# Designing a minibinder for a GNAT family acetyltransferase

A phenylalanine, set in a loop just after a histidine and a proline, is the landmark of this site on an acetyltransferase (GNAT) family protein from Hymenobacteraceae. Every structure and binding effect described here is predicted by computation, with nothing measured.

Target sequence: MIQIKPIAKELIPELVAYVMDFRKELFPMIDHGKLPHDLAHFEASYIEDKYAVFLVATDLSDTIVGTIGMRTYDHRFTHLNYERQLTTEVQKLYVEPSLRKVGLGTCLVSALKEEAERKGIEMLYLHTHPFLSGAQEFWAKQGFRLVCQDETPVYQAIHMELQLKELSENNINQHKATELKLT

Starting binder, 90 residues: SSFFSSYFGFKDFEVNISDLDDEELEELVKFFMSELKKELKELLKEGKMDASEAKDFLSELLDAMAEADSPEEKLNVIYDYSEKLEKIFP

Predicted structure:
């Protein structure tokens, strides 16, 4: 039996260690001697941000076997325009290798969507890369769609979004025109 | 491709690496650029690629890298060129 719950405050150190371990597994060639900012300031990033949440999947022994998180999007990609929508960025999806392809990743994303809807979040945003084989297909199966940016011929990161709340027809038309506008 | 696959090893696994900062992404760029150059050197040593082919490949790669605006874009250029190399010399 796998349970998916928000991280308990007392288990934050174990979770941070778990995330650092899977980061080291995935990127052994970079320096891991320093915590990333969001993990070094976990409470500010995932607890004190009222739109944020960090979910953990645990087995019957309370061992962490998967994660997913979100926090308020910081608007660092200036060619994307989410200023009129309450938007969180999905981060830190990880599933133990032995539990992949049995639906745990989908369950984690579904649980995150429920939290986002409860918090009144209007848009989910994420960022992935072509070299993570299968990532784009996985997120597309979750209902995420590519953000159009076809003007640039360079080798872009993959930006994907999921609209959780329907806008009025005027807002939807303005939003779609803005997001499809090529710059 | 087997070049990036040997380091990441996943097909249906999802990790959001948008939390790597520019310094960390530059470390990846340096590492994978070094690995790609090592592969070119091995192909030259084995006689599978001649010096003119290697020079043209590297020149095209460096031109594409110069057009990239971020460490993320540079990494994706290296990925694309690793895929091209894999198709020619599987």

The landmark, target Phe131, meets binder Phe4, Phe8, Ile17, Leu75 and Tyr79. Each design mutates the best design so far and is compared with it.

## Design 1: p.Asn76Trp

What does a bulky ring do in the binder's fourth helix?

Prediction: Affinity is about unchanged. Trp76 lies against target Pro130 and Tyr155, as asparagine does, but gives up hydrogen bonds to the backbone of Tyr155 and Gln156. Those bonds seem dispensable, or the larger surface offsets their loss. The starting design stays.

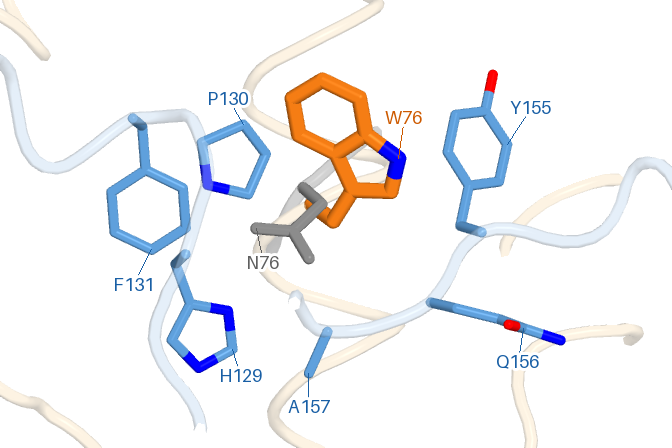
The p.Asn76Trp mutation near target Pro130, Tyr155 and Gln156, with the old side chain gray, the new one orange and target residues blue. In every panel, a dashed line is a polar contact in that particular model; some don't hold up in repeat predictions, and the text doesn't count them.

## Design 2: p.Phe13Tyr

Does one added hydroxyl in the binder's long loop matter?

Prediction: The design scores level with the start and is set aside. Phe13 only grazes target Ser133, whereas tyrosine rests on Ser133, Gly134 and Ala135. More contact alone brings no evident gain.

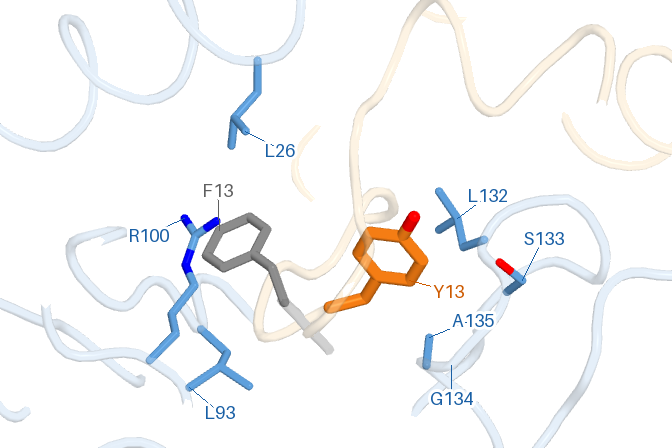
The p.Phe13Tyr mutation beside target Ser133, Gly134 and Ala135.

## Design 3: p.Leu20Met, p.Glu72Leu, p.Val77Trp

How do three hydrophobic replacements fare, one in the loop and two in helix 4?

Prediction: Affinity holds steady, so none is kept. Met20 retains leucine's contact with target Phe27. Leu72 trades glutamate's hydrogen bond to target His127 for packing against Phe77, His127 and Ala157, while binder position 77 switches from target Tyr155 to Gln156. Gains and losses may cancel.

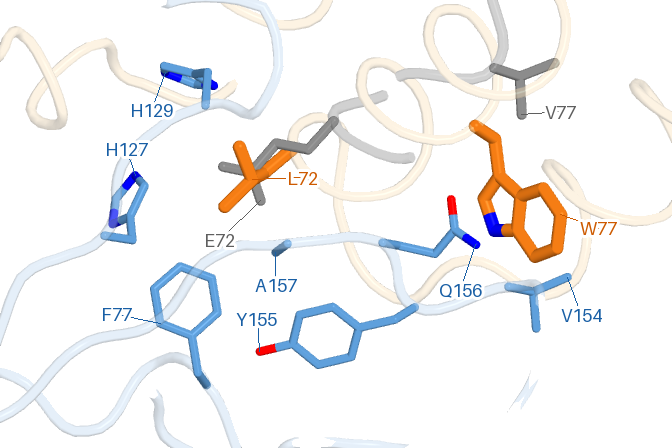
The p.Glu72Leu and p.Val77Trp mutations near target Phe77, His127, Tyr155 and Gln156.

## Design 4: p.Phe10Thr, p.Leu75Phe, p.Tyr81Leu

What if the loop loses a ring while helix 4 gains one and loses another?

Prediction: The design scores alongside the start, which remains the best. Thr10 lets go of target Leu26, but Phe75 adds target His129 to leucine's contact with Phe131, perhaps compensating. Neither residue at binder position 81 has a lasting target contact.

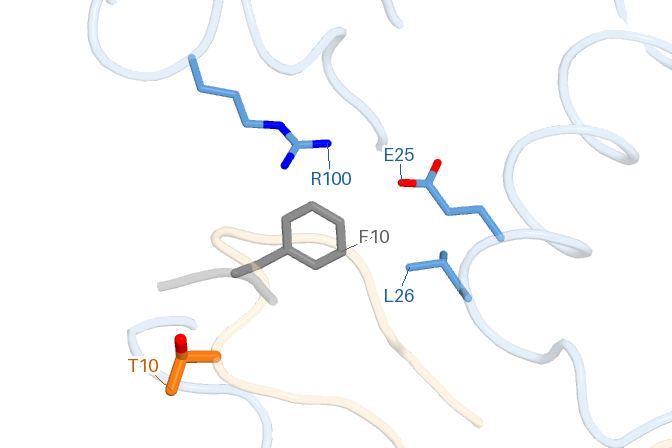
The p.Phe10Thr mutation near target Glu25 and Leu26.

## Design 5: p.Leu28Ser, p.Phe32Ala, p.Glu67Gln

What follows from shrinking two side chains in helix 2 and neutralizing one in helix 3?

Prediction: Affinity falls sharply, and the mutations are dropped. Leu28 covers target Phe27, Met29 and Ile30, whereas serine reaches only Met29. Ala32 loses a faint touch on Met29, and Gln67 merely brushes target Pro153 and Val154. Lost hydrophobic packing, at the interface or within the binder, is a plausible cause.

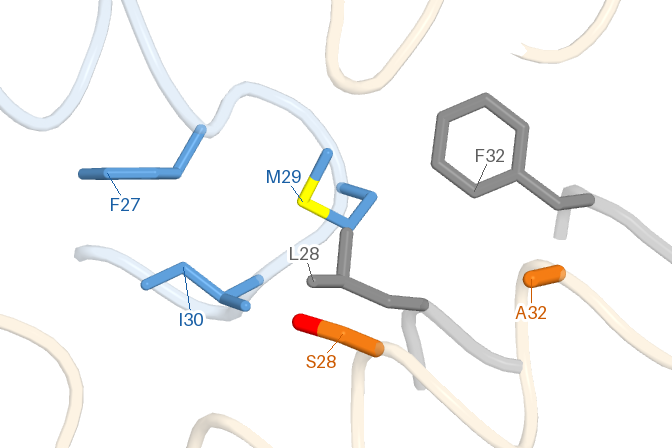
The p.Leu28Ser and p.Phe32Ala mutations opposite target Phe27, Met29 and Ile30.

## Design 6: p.Glu73Gln

What happens when an acid in helix 4 becomes an amide?

Prediction: Affinity rises, making this the best design so far. Both side chains only skim target Tyr155, so contacts do not explain the gain, though removing the charge may help.

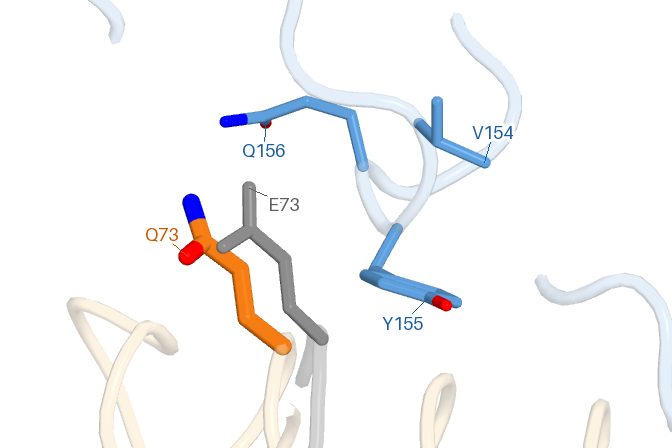
The p.Glu73Gln mutation near target Val154, Tyr155 and Gln156.

## Design 7: p.Asn16Tyr, p.Glu23Ala, p.Glu27Gln

How does an aromatic in the loop combine with two fewer acids in helix 2?

Prediction: The design scores above its parent, and all three mutations carry forward. Asn16 hydrogen-bonds to the backbone of target Val90. With the binder now in a shifted pose, Tyr16 nestles among target Leu93, Gly134, Ala135, Phe138 and Trp139, its backbone bonding to Thr128 and Trp139. Ala23 gives up a salt bridge to target Lys34, while Gln27 keeps contacts with Ile30 and Asp31. Filling a largely hydrophobic pocket is an appealing explanation, but tyrosine is not tested alone.

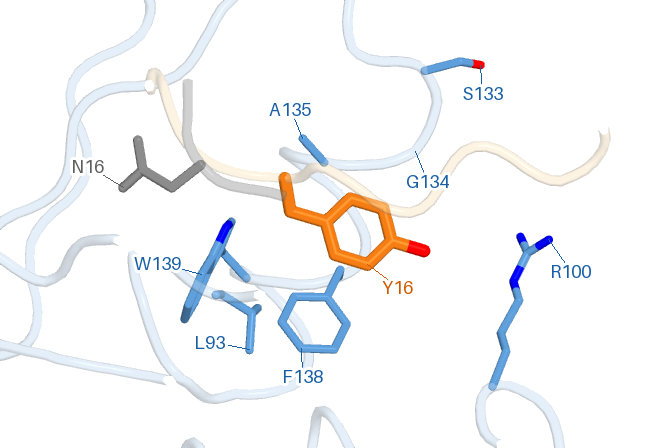
The p.Asn16Tyr mutation among target Leu93, Ala135, Phe138 and Trp139, with the old binder laid onto the new pose.

## Design 8: p.Tyr16Thr, p.Leu28Ile, p.Asn76Ser

What do two smaller polar residues and a leucine isomer bring?

Prediction: Affinity falls, so design 7 stays. Thr16 contacts target Lys92 and Leu93 but leaves Phe138 and Trp139. Ile28 retains target Met29 and Ile30 and adds Phe27. Ser76 loses target Pro130 but keeps both hydrogen bonds. The vacated pocket is a likely contributor.

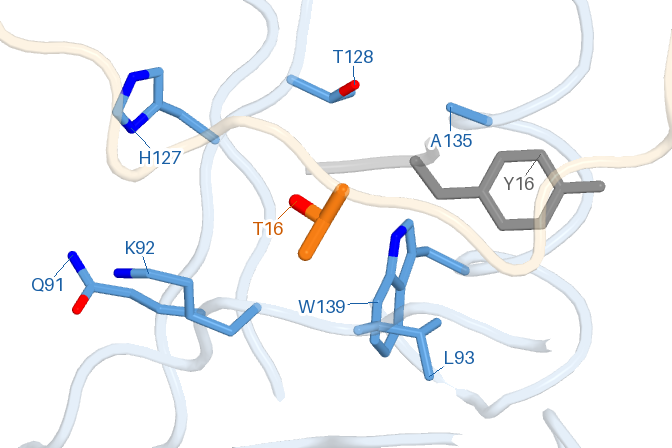
The p.Tyr16Thr mutation near target Lys92, Leu93 and Trp139.

## Design 9: p.Phe13Tyr, p.Leu25Lys, p.Phe31Ala

How does the loop tyrosine do when paired with two changes in helix 2?

Prediction: This design scores below design 7 and is discarded. Binder position 13 moves from target Leu26 to Arg100. Lys25 hydrogen-bonds to target His127, where leucine only grazes His129, but binder Glu72 loses its own bond to His127. Ala31 still meets target Met29 with a smaller side chain. Since Tyr13 is neutral in design 2, the helix changes are more suspect, although the pose now differs.

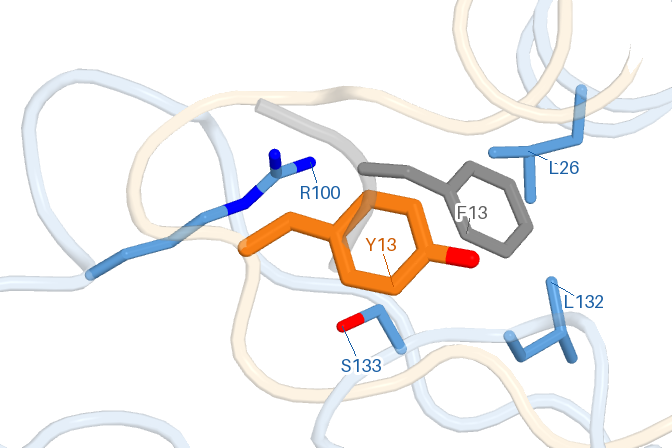
The p.Phe13Tyr mutation near target Leu26 and Arg100, with the old binder laid onto the new pose.

## Design 10: p.Leu28Arg, p.Glu72Asp, p.Gln73Val

What comes of a positive charge in helix 2 and two shorter side chains in helix 4?

Prediction: A steep fall in affinity leaves design 7 in place. Arg28 loses target Ile30 and puts a charge by the nonpolar Phe27 and Met29. Asp72 lacks glutamate's hydrogen bonds to target His127 and His129, while Val73 sits closer against Tyr155 and Gln156. Binder Phe4 and Phe8 also lose contacts. The arginine looks ill suited, though its share is unknown.

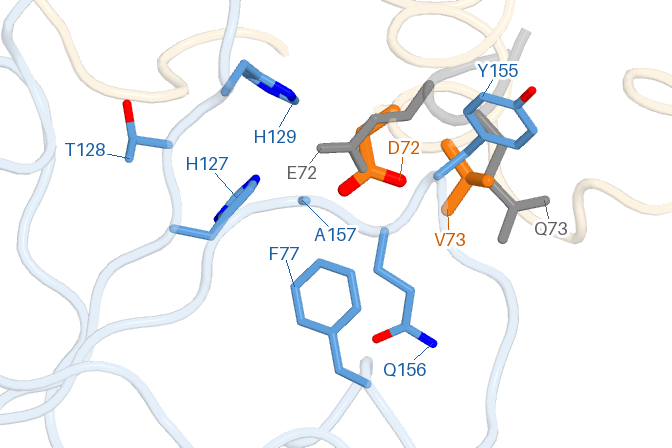
The p.Glu72Asp and p.Gln73Val mutations near target His127, His129, Tyr155 and Gln156.

## Design 11: p.Glu14Arg, p.Glu72Arg, p.Val77Pro

What is the effect of two charge reversals and a proline in helix 4?

Prediction: The design scores below its parent and is not kept. Replacing Glu14, which lies against target Arg100, brings two positive charges together. Arg72 packs against target Phe77, His127 and Ala157 without glutamate's histidine bonds. Pro77 leaves target Tyr155 and may distort the helix. Any of these could contribute.

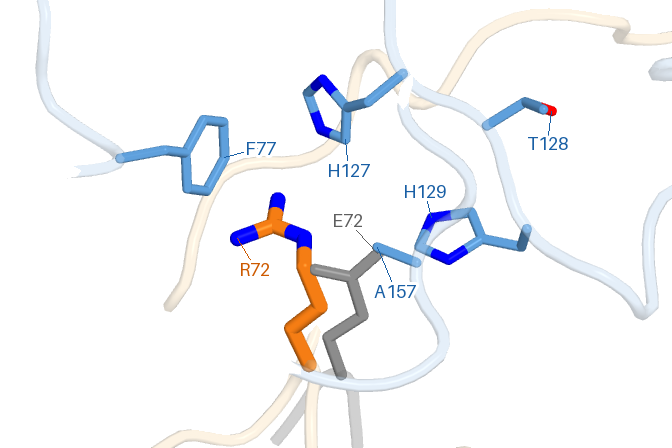
The p.Glu72Arg mutation near target Phe77, His127 and His129.

## Design 12: p.Asp19Glu, p.Leu28Met, p.Leu75Glu

What about a longer loop acid, a methionine in helix 2 and a new acid in helix 4?

Prediction: Affinity falls a long way, and design 7 remains. Asp19 forms salt bridges with target Arg23 and Lys92, whereas Glu19 loses both and approaches the like-charged Glu89. Met28 exchanges target Ile30 for Phe27 and Phe131. Glu75 hydrogen-bonds to target His129 but places a charge against Phe131. Poorly placed charges may explain the drop.

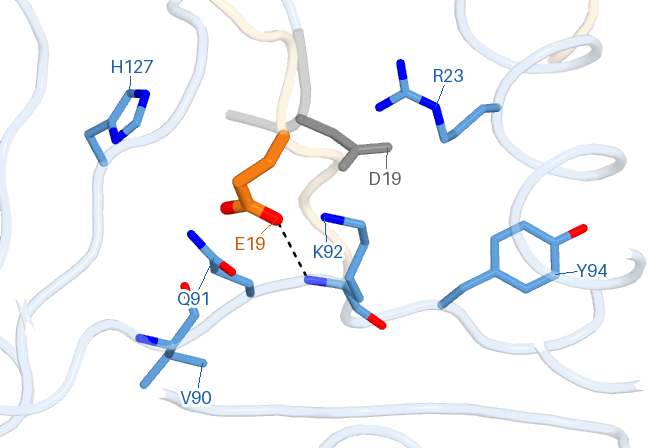
The p.Asp19Glu mutation near target Arg23, Gln91 and Lys92.

## Design 13: p.Val15Leu

Does one more carbon in the loop make a difference?

Prediction: Affinity scarcely moves, so valine stays. Both residues touch target Leu26, with leucine swapping Leu132 for Phe27 and Tyr94. This nonpolar patch appears to accept either.

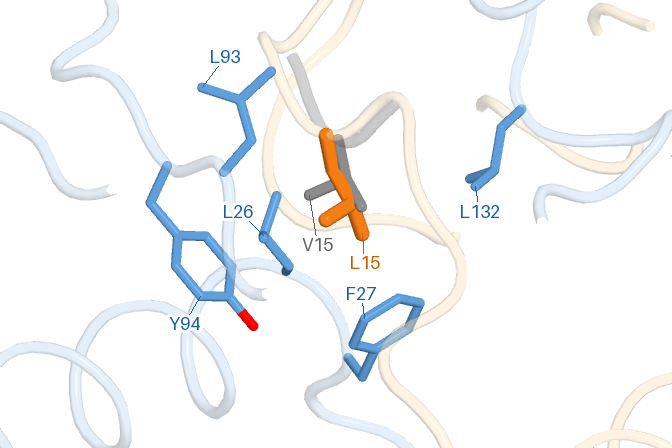
The p.Val15Leu mutation among target Leu26, Phe27, Tyr94 and Leu132.

## Design 14: p.Tyr7Leu, p.Val15Ile, p.Asp19Ser

How do one change in helix 1 and two in the loop play out?

Prediction: The design scores below design 7, which stays. Leu7, like tyrosine, hardly reaches target Met29. Ile15 leaves target Leu26 and Leu132 for Arg100. Ser19 hydrogen-bonds to target Arg23 but cannot form aspartate's salt bridges. Weaker charge pairing and lost packing are both candidates.

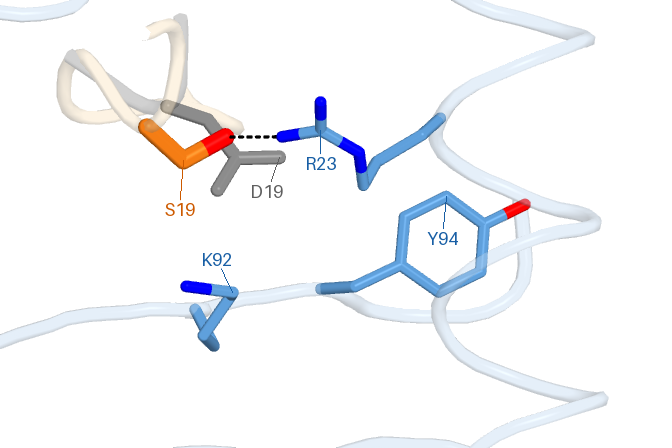
The p.Asp19Ser mutation near target Arg23, Lys92 and Tyr94.

## Design 15: p.Phe13Asp, p.Lys55Glu, p.Asn76Ser

What results from new acids in the loop and helix 3, plus a serine in helix 4?

Prediction: Affinity rises, and all three mutations are kept. Where Phe13 leans on target Leu26, Asp13 hydrogen-bonds to Ser133 and the Gly134 backbone. Binder position 55 has no stable target contact either way. Ser76 retains packing on target Tyr155 but loses asparagine's hydrogen bonds. The new loop bonds may drive the gain, though no design isolates them.

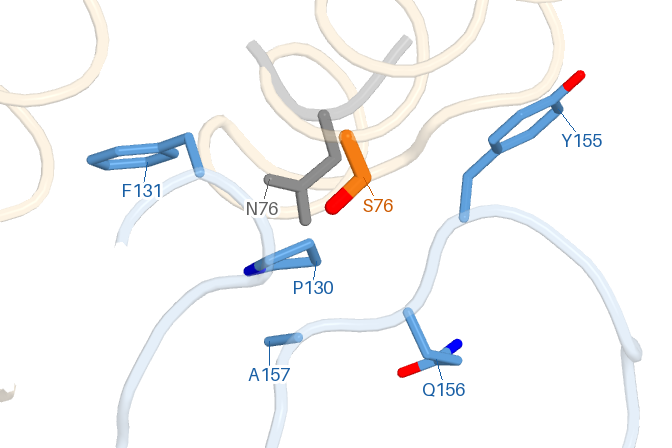
The p.Asn76Ser mutation near target Pro130, Tyr155 and Gln156.

## What the target wants from a binder

Design 15 is the best overall, scoring far above the start with a confidently predicted interface. It carries p.Phe13Asp, p.Asn16Tyr, p.Glu23Ala, p.Glu27Gln, p.Lys55Glu, p.Glu73Gln and p.Asn76Ser.

Final binder: SSFFSSYFGFKDDEVYISDLDDAELEQLVKFFMSELKKELKELLKEGKMDASEAEDFLSELLDAMAEADSPEQKLSVIYDYSEKLEKIFP

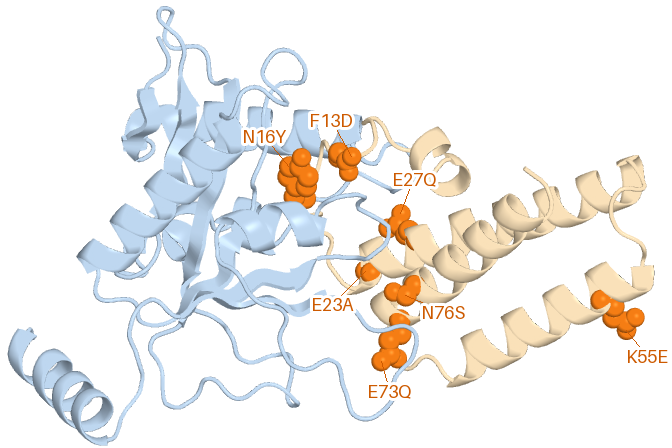
The final complex, with the target pale blue, the binder pale orange and side chains that differ from the start as orange spheres.

In the binder's loop, the predictions favor an aromatic at 16 beside target Phe138 and Trp139, a small hydrogen-bonding residue at 13 facing Ser133, and glutamate at 14 facing Arg100. Aspartate is preferred at 19, although its salt bridges are absent from the final model.

They also favor hydrophobic cover for target Phe27, Met29, Ile30 and Phe131, supplied by binder Phe4, Phe8, Leu20, Leu28, Phe31, Leu75 and Tyr79. Every design replacing Leu28 scores lower, though always with other mutations present. In helix 4, glutamine is favored over glutamate at 73, the only gain traced to a single mutation. Position 72 accommodates glutamate or leucine, and 76 tolerates varied sizes.

The predictions argue against charges on the hydrophobic patches, a positive residue facing target Arg100, proline in helix 4 and shrinking the nonpolar side chains of helix 2. Each warning is an inference from mutations made together.